# Minibinder variants against a Caulobacter MmcQ/YjbR family DNA-binding protein

Target sequence: MTPDAFIAIASGLAMVKAKTVLGAMRFAASGKTFATVGWPEAGWAVVKLAPADQGDLVSASAGVAPEPGERGRKGITLLHLRDVSEVTAKRVLIAAWQNALAPQHSVAKTG

Starting minibinder, 66 residues: QTPEEVLEALIELANVGMGPPTPDIMRRLIRFLERKRAQAEVDSPKWRTIDGAIALLKAYLRRLEQ

This is the structural model for those sequences.
Amino acid sequence: MTPDAFIAIASGLAMVKAKTVLGAMRFAASGKTFATVGWPEAGWAVVKLAPADQGDLVSASAGVAPEPGERGRKGITLLHLRDVSEVTAKRVLIAAWQNALAPQHSVAKTG
Amino acid sequence: QTPEEVLEALIELANVGMGPPTPDIMRRLIRFLERKRAQAEVDSPKWRTIDGAIALLKAYLRRLEQ
């Protein structure tokens, strides 16, 4: 898929703010960056996934891989957009966006 | 837009919300900035801003590695 198509999907999510710097763009929800495009270079994107979602999406999808090292183990995920379908990008972006909106360290409270 | 402002925005982008930038992320940012500098007209305002951001980032890395 193209970078422009990726941008369109990410920008279409609710409560998303985007910023551009030197041709790369970052997307944030609730003040948390969840995706970039044009980084680390043209044709690439990065998303932040919960590790469980990362495992499922990497296993199911071409062009989706954890970043090597500790950041990858914590959910930082690389997308090589030319190898990624729009269906896959939507799944990945929705999962990253939901993770950004999720309450951090929250658990269901019982009395 | 100053070199400091550009660098701050790029760190936020490259970190994807993951705490302080590591030396590896900073080296990757230098390569990204060098590619962008190569695309800009030499000595233009854009070129000079990118060049300044590279210099700041390299100086920071040097201090960390000492």
């Amino acid at each position: 898929m193209t970078p422009d198509a990726f941008i369109a999907i990410a920008s279409g999510l609710a409560m998303v703010k985007a910023k551009t710097v030197l041709g790369a763009m970052r997307f944030a929800a609730s003040g948390k960056t969840f995706a970039t495009v044009g980084w680390p270079e043209a044709g690439w994107a990065v998303v932040k996934l919960a590790p469980a979602d990362q495992g499922d999406l990497v296993s199911a999808s071409a062009g989706v891989a954890p970043e090597p090292g500790e950041r990858g183990r914590k959910g930082i995920t690389l997308l090589h957009l030319r190898d990624v379908s729009e269906v896959t990008a939507k799944r990945v972006l929705i999962a990253a966006w939901q993770n950004a909106l999720a309450p951090q360290h929250s658990v269901a409270k019982t009395g | 837009q100053t070199p400091e402002e550009v660098l701050e925005a790029l760190i936020e982008l490259a970190n994807v919300g993951m705490g302080p930038p590591t030396p590896d992320i900073m080296r990757r940012l230098i390569r990204f900035l060098e590619r962008k500098r190569a695309q800009a007209e030499v000595d233009s305002p854009k070129w000079r801003t990118i060049d300044g951001a590279i210099a700041l980032l390299k100086a920071y890395l040097r201090r960390l590695e000492q």

The site spanned several strands of the target and their neighbouring loops. Binder helix 1 lay across target Val21, Ala24 and Arg26 and reached target Trp39 and Arg71. The following loop covered target Val46, Lys48 and Ile76, while helix 2 ran past target Trp39 to target Leu22, which helix 3 also touched.

All structures and binding effects here came from computation, not measurement. Each variant was built on the running best, initially the starting design. Residues belong to the binder unless marked as the target's.

## 1. L10V and G17H

Leu10 in helix 1 rested on target Val21, and loop residue Gly17 grazed target Thr33 and Lys48. For the L10V/G17H variant, we'd expect binding on par with the running best's, so the start was kept.

Val10 held the same contact, and His17 hydrogen-bonded to target Gly31 and Thr33. Lost packing at Val6 and Leu13 may have offset those bonds.

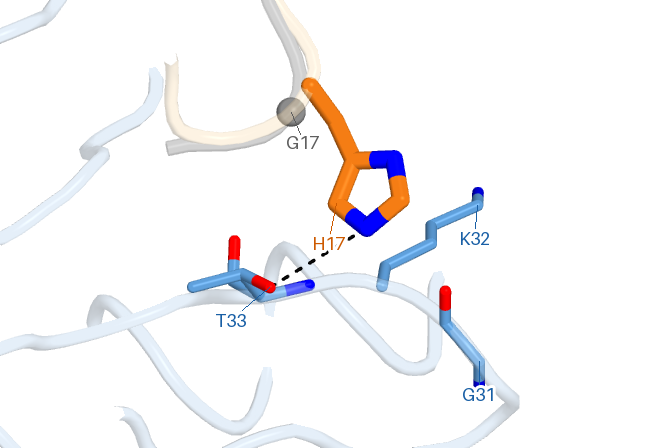
G17H beside target Gly31, Lys32 and Thr33, with the old residue gray, the new one orange and target residues blue. Here and below, any dashes link polar atoms that lie close in one sampled model; the description keeps to bonds found in a majority of the models.

## 2. N15F and L33R

Asn15 in helix 1 made a backbone hydrogen bond to target Arg71, while Leu33 in helix 2 only brushed target Leu22. The N15F/L33R variant's affinity was estimated to be far lower than that of the running best.

The binder could not be placed reliably, so contacts offered no explanation. Either swap might have disturbed the binder's own fold.

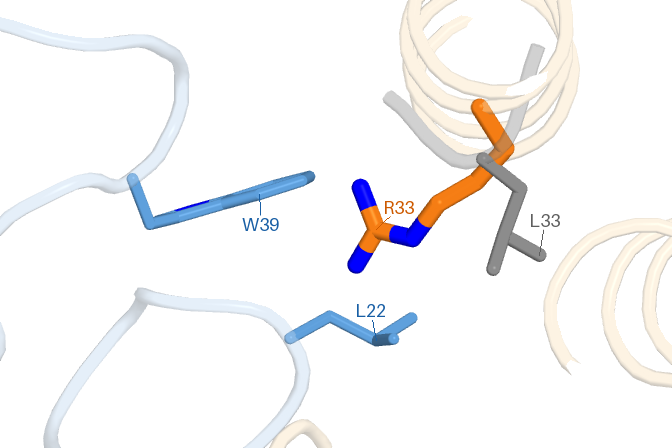
L33R near target Leu22 and Trp39, with the variant laid onto the earlier design's pose.

## 3. F32H and K36T

In helix 2, Phe32 lay against target Trp39, and Lys36 leaned on target Leu22 and hydrogen-bonded to its backbone. Given F32H and K36T, predicted binding dropped sharply.

His32 still met target Trp39 and bonded to the backbone of target Pro40, but Thr36 hardly reached target Leu22. A more polar ring at 32, the shorter reach at 36, or both probably weakened this end of the interface.

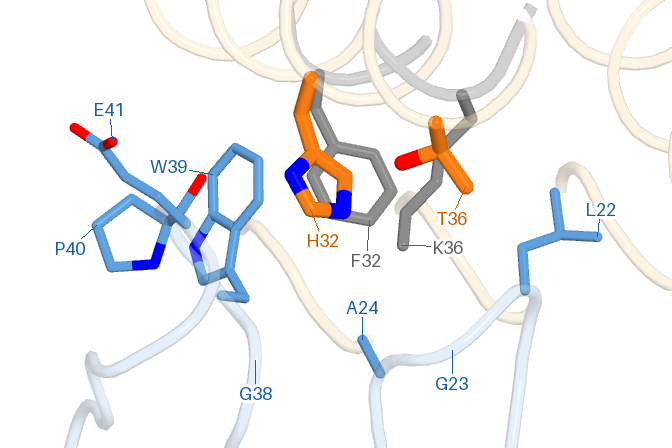
F32H and K36T with target Leu22, Trp39 and Pro40.

## 4. A9Y and L57A

Ala9 in helix 1 touched target Val21, and Leu57 in helix 3 had no consistent target contact. For the A9Y/L57A variant, we'd expect stronger binding than the running best's, and both swaps were carried forward.

Tyr9 spread over target Lys19, Val21 and Arg26, hydrogen-bonding to the backbones of the two basic residues. A ring with a polar tip suits such a mixed surface and was the likelier contributor, although neither swap was tested alone.

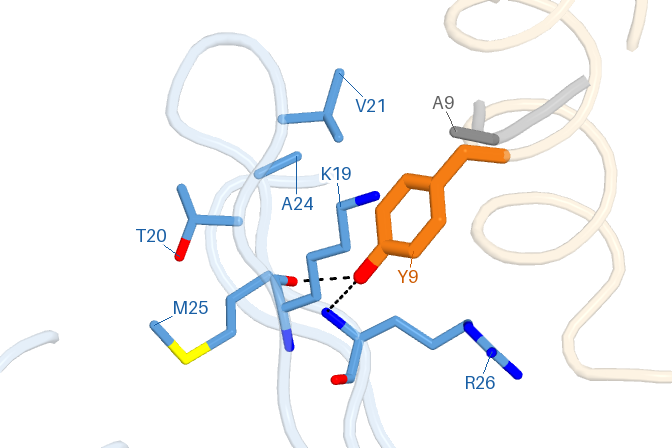
A9Y against target Lys19, Val21 and Arg26.

## 5. R35L and I50R

Arg35 in helix 2 hydrogen-bonded to the backbone of target Pro40, and Ile50 in helix 3 sat against target Leu22. The R35L/I50R variant's affinity was estimated to be lower than that of the running best.

Leu35 made no lasting contact, while Arg50 stayed on target Leu22. The cost plausibly came from losing backbone bonds, including those from Tyr9, or from setting a charge beside a hydrophobic side chain.

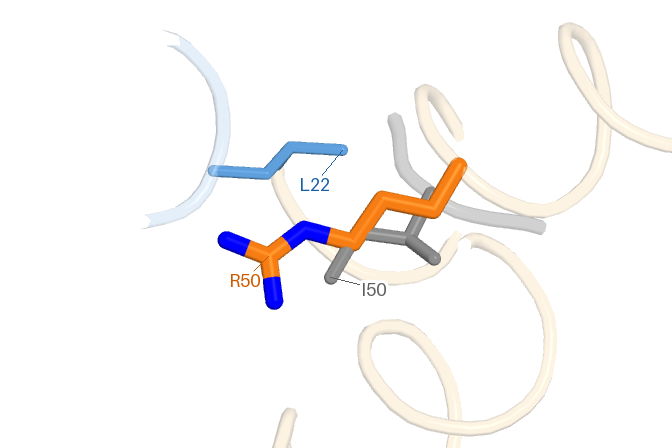
I50R next to target Leu22.

## 6. Y9D and M18E

Tyr9 covered target Lys19, Val21 and Arg26, and loop residue Met18 lay on target Lys48, Lys74 and Ile76. With Y9D and M18E, modelled binding stayed about level, and the running best was unchanged.

Asp9 formed salt bridges with target Lys19 and Arg26, as did Glu18 with target Lys48. Charge pairing on these basic patches seemed to compensate for reduced packing.

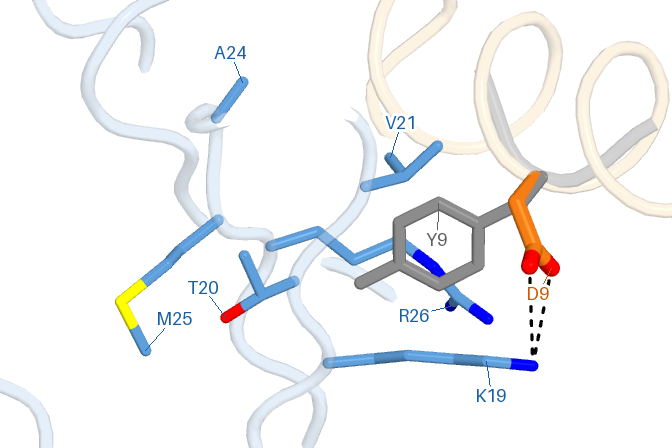
Y9D among target Lys19, Val21 and Arg26.

## 7. K36N and K46F

Lys36 engaged target Leu22 through packing and a bond to its backbone, whereas Lys46 in helix 3 only skimmed it. For the K36N/K46F variant, we'd expect weaker binding than the running best's.

Both new side chains contacted target Leu22, but the hydrogen bond was gone. Asparagine, like threonine earlier, was probably too short to make it, and the added packing apparently did not compensate.

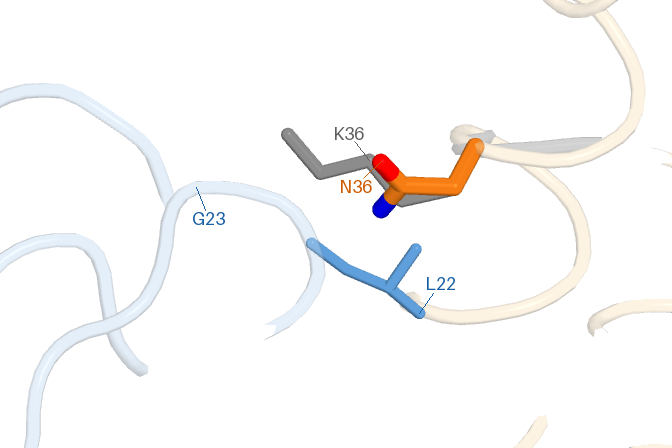
K36N beside target Leu22 and Gly23.

## 8. V16M and L29I

Loop residue Val16 sat among target Thr33, Val46, Lys48 and Ile76, and Leu29 in helix 2 touched target Trp39. The V16M/L29I variant's affinity was estimated to be higher than that of the running best, which it replaced.

Met16 kept those partners, added target Phe34 and Val47, and made a backbone hydrogen bond to target Lys48. Ile29 remained on target Trp39. The longer, flexible methionine likely fitted the strands more fully, though Ile29 may have contributed too.

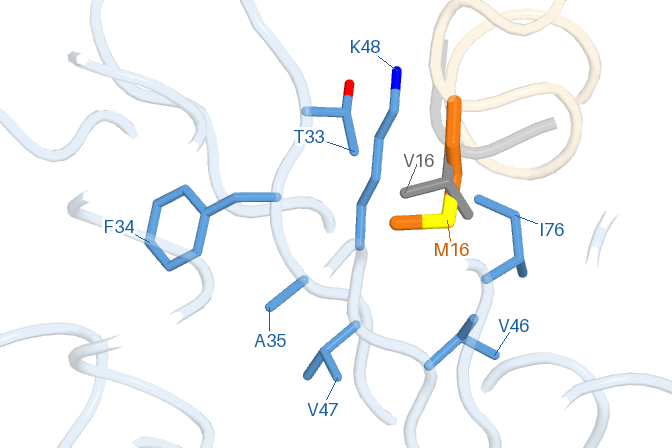
V16M with target Thr33, Phe34, Val46, Val47, Lys48 and Ile76.

## 9. L13K and R28A

Leu13 in helix 1 nestled among target Ala24, Arg26, Thr36 and Trp39. Arg28 in helix 2 lay on target Trp39 and formed a salt bridge with target Glu67. Given L13K and R28A, computed binding fell steeply.

No dependable bound arrangement emerged. Burying a lysine near target Arg26 would probably be costly, as would removing the salt bridge, but the two effects could not be separated.

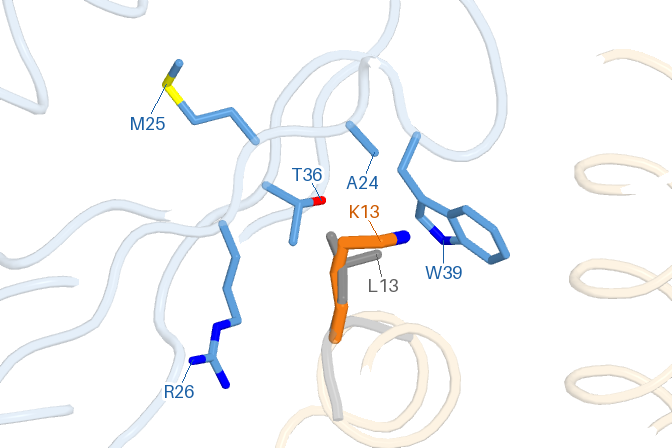
L13K with target Ala24, Arg26, Thr36 and Trp39.

## 10. E12H and F32D

Glu12 in helix 1 formed a salt bridge with target Arg26, and Phe32 now spanned target Leu22, Ala24 and Trp39. For the E12H/F32D variant, we'd expect binding to be weaker than the running best's.

His12 scarcely met the target, and Asp32 retained only target Trp39. A small acid was presumably a poor match for this hydrophobic patch, and the missing salt bridge may have added to the loss.

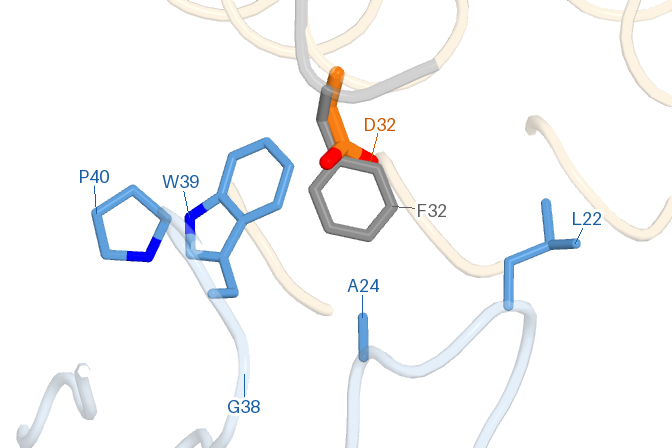
F32D near target Leu22, Ala24 and Trp39.

## 11. E12Y and L13I

Glu12 paired with target Arg26, which Leu13 also touched along with target Ala24, Thr36 and Trp39. The E12Y/L13I variant's estimated affinity was below that of the running best.

Both positions kept their packing partners, but the salt bridge disappeared, and Tyr9 lost its bonds to the backbones of target Ala24 and Arg26. The bulky ring or isoleucine's different branching may have nudged helix 1.

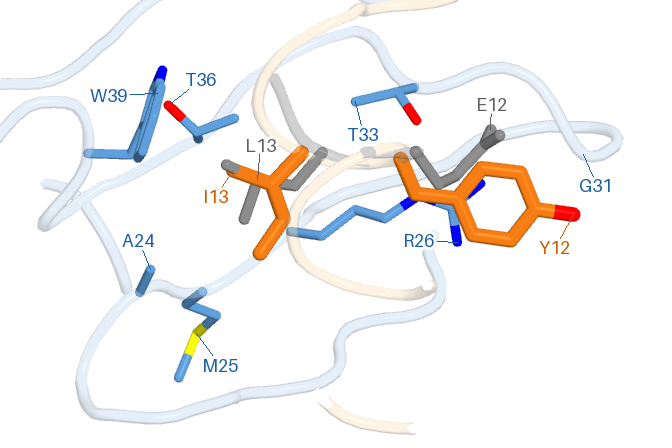
L13I and E12Y with target Ala24, Arg26, Thr33 and Trp39.

## 12. V6Y and I29L

Val6 in helix 1 rested on target Val21, and Ile29 on target Trp39. With V6Y and I29L, predicted binding dropped.

Tyr6 reached target Val21 and Leu22, and Leu29 kept target Trp39. However, Gln1 left target Val21 and Tyr9 lost its bond to target Ala24. Crowding by Tyr6 was one possible cause, and the return to leucine at 29 was another.

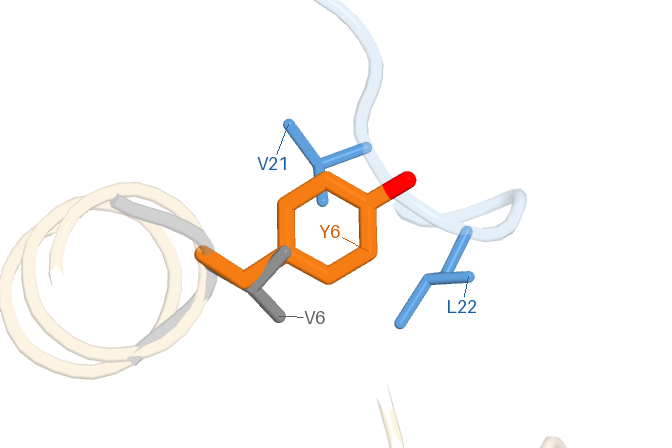
V6Y beside target Val21 and Leu22.

## 13. G17T and I25Y

Gly17 lay at the fringe of target Lys48, and Ile25 in helix 2 leaned on target Arg71. For the G17T/I25Y variant, we'd expect much weaker binding than the running best's.

Thr17 stayed peripheral, Tyr25 hydrogen-bonded to target Trp39 and Arg71, and Met18 lost target Ile76. These contacts did not explain so large a loss. Threonine may have strained the loop, or tyrosine may have been too bulky.

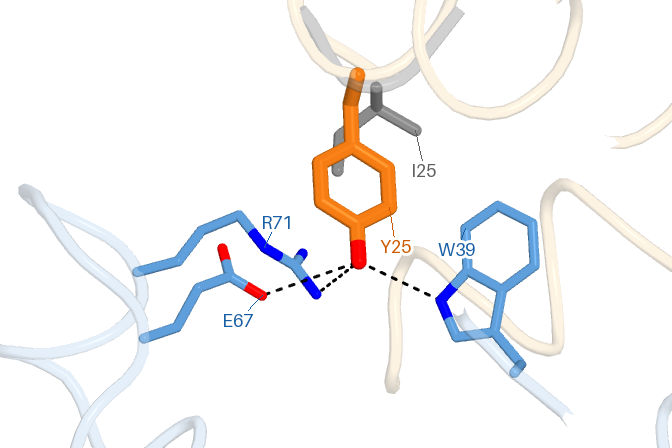
I25Y with target Trp39, Glu67 and Arg71.

## 14. E12M and I29V

Glu12 held its salt bridge to target Arg26, and Ile29 touched target Trp39. The E12M/I29V variant's affinity was estimated to be close to that of the running best, and neither swap was kept.

Met12 lay along target Arg26, and Val29 still reached target Trp39. The salt bridge thus appeared replaceable, perhaps because an unbranched, flexible chain could follow the arginine better than the rings tried earlier.

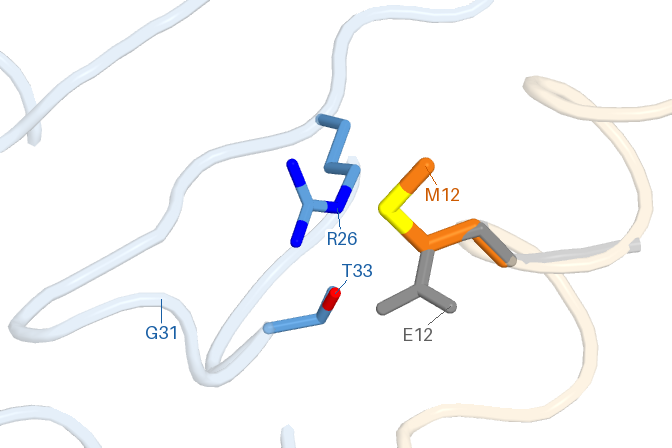
E12M near target Arg26, Gly31 and Thr33.

## 15. A14F and M18S

Ala14 in helix 1 touched target Trp39 and made a backbone hydrogen bond to target Arg71. Met18 covered target Lys74 and Ile76. Given A14F and M18S, modelled binding dropped a long way.

Phe14 preserved alanine's contacts, but Ile29 came off target Trp39, and Ser18 made only glancing contacts. Crowding at 14, lost coverage at 18, or both could have been responsible.

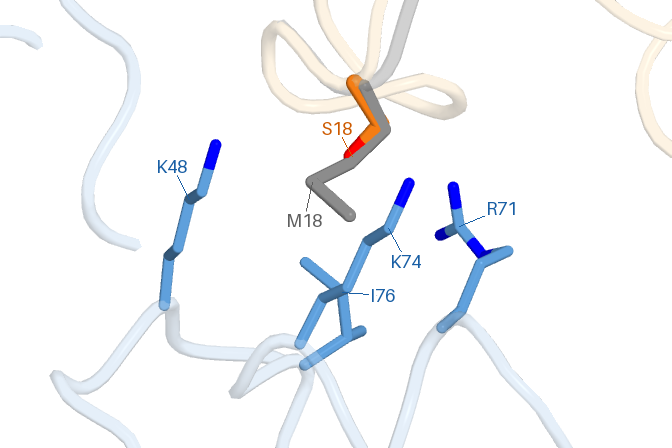
M18S with target Lys48, Arg71, Lys74 and Ile76.

## 16. I25K and F32W

Ile25 sat against target Arg71, and Phe32 against target Leu22, Ala24 and Trp39. For the I25K/F32W variant, we'd expect far weaker binding than the running best's.

Lys25 paired with target Glu67 but lay close to the positive target Arg71, while Arg28 lost its salt bridge and its hold on target Trp39. Trp32 kept phenylalanine's partners and bonded to the backbone of target Pro40. Repulsion and competition among the charges seemed likely causes, although the larger ring could not be excluded.

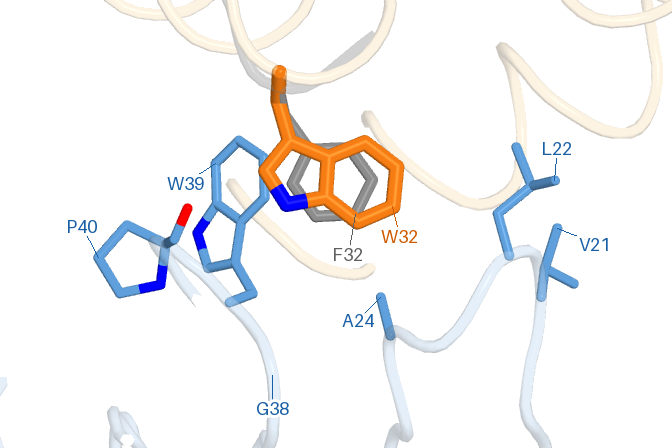
F32W among target Leu22, Ala24, Trp39 and Pro40.

## The best design and what the target wants

Variant 8 ranked highest overall, carrying A9Y, V16M, L29I and L57A. It was predicted to bind far more strongly than the start, with a confidently modelled interface.

Final sequence: QTPEEVLEYLIELANMGMGPPTPDIMRRIIRFLERKRAQAEVDSPKWRTIDGAIALAKAYLRRLEQ

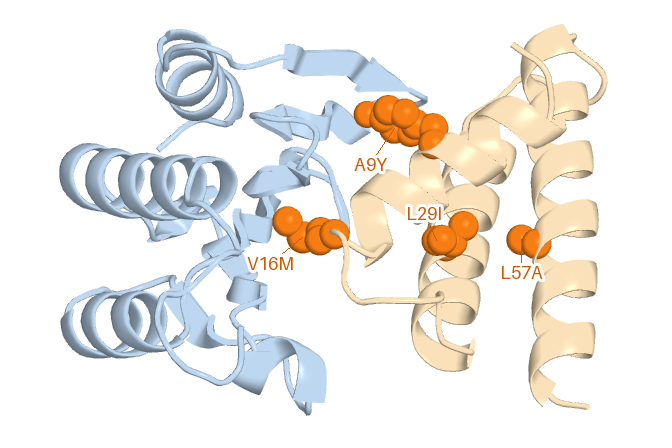
The whole final complex, with the target pale blue, the binder pale orange and side chains that differ from the start as orange spheres.

The predictions favored a hydrophobic centre: Leu13 and Phe32 around target Trp39, a small Ala14 and an aliphatic residue at 29 beside them, Ile25 against target Arg71, and a long, flexible Met16 on the strands. Around that centre they favored tyrosine at 9 and long basic side chains, with Arg28 pairing with target Glu67 and Arg35 and Lys36 reaching target backbone. Acids at 9 and 18 together were tolerated opposite the target's basic residues, and position 12 accepted glutamate or methionine.

The predictions disfavored variants with lysine at 13 or 25, histidine, aspartate or tryptophan at 32, short polar residues at 36, serine at 18, or aromatic rings at 6, 12, 14, 15 or 25. Because swaps came in pairs, each of these preferences remains an inference. Overall, predicted binding was best when new contacts extended the interface and left its central packing in place.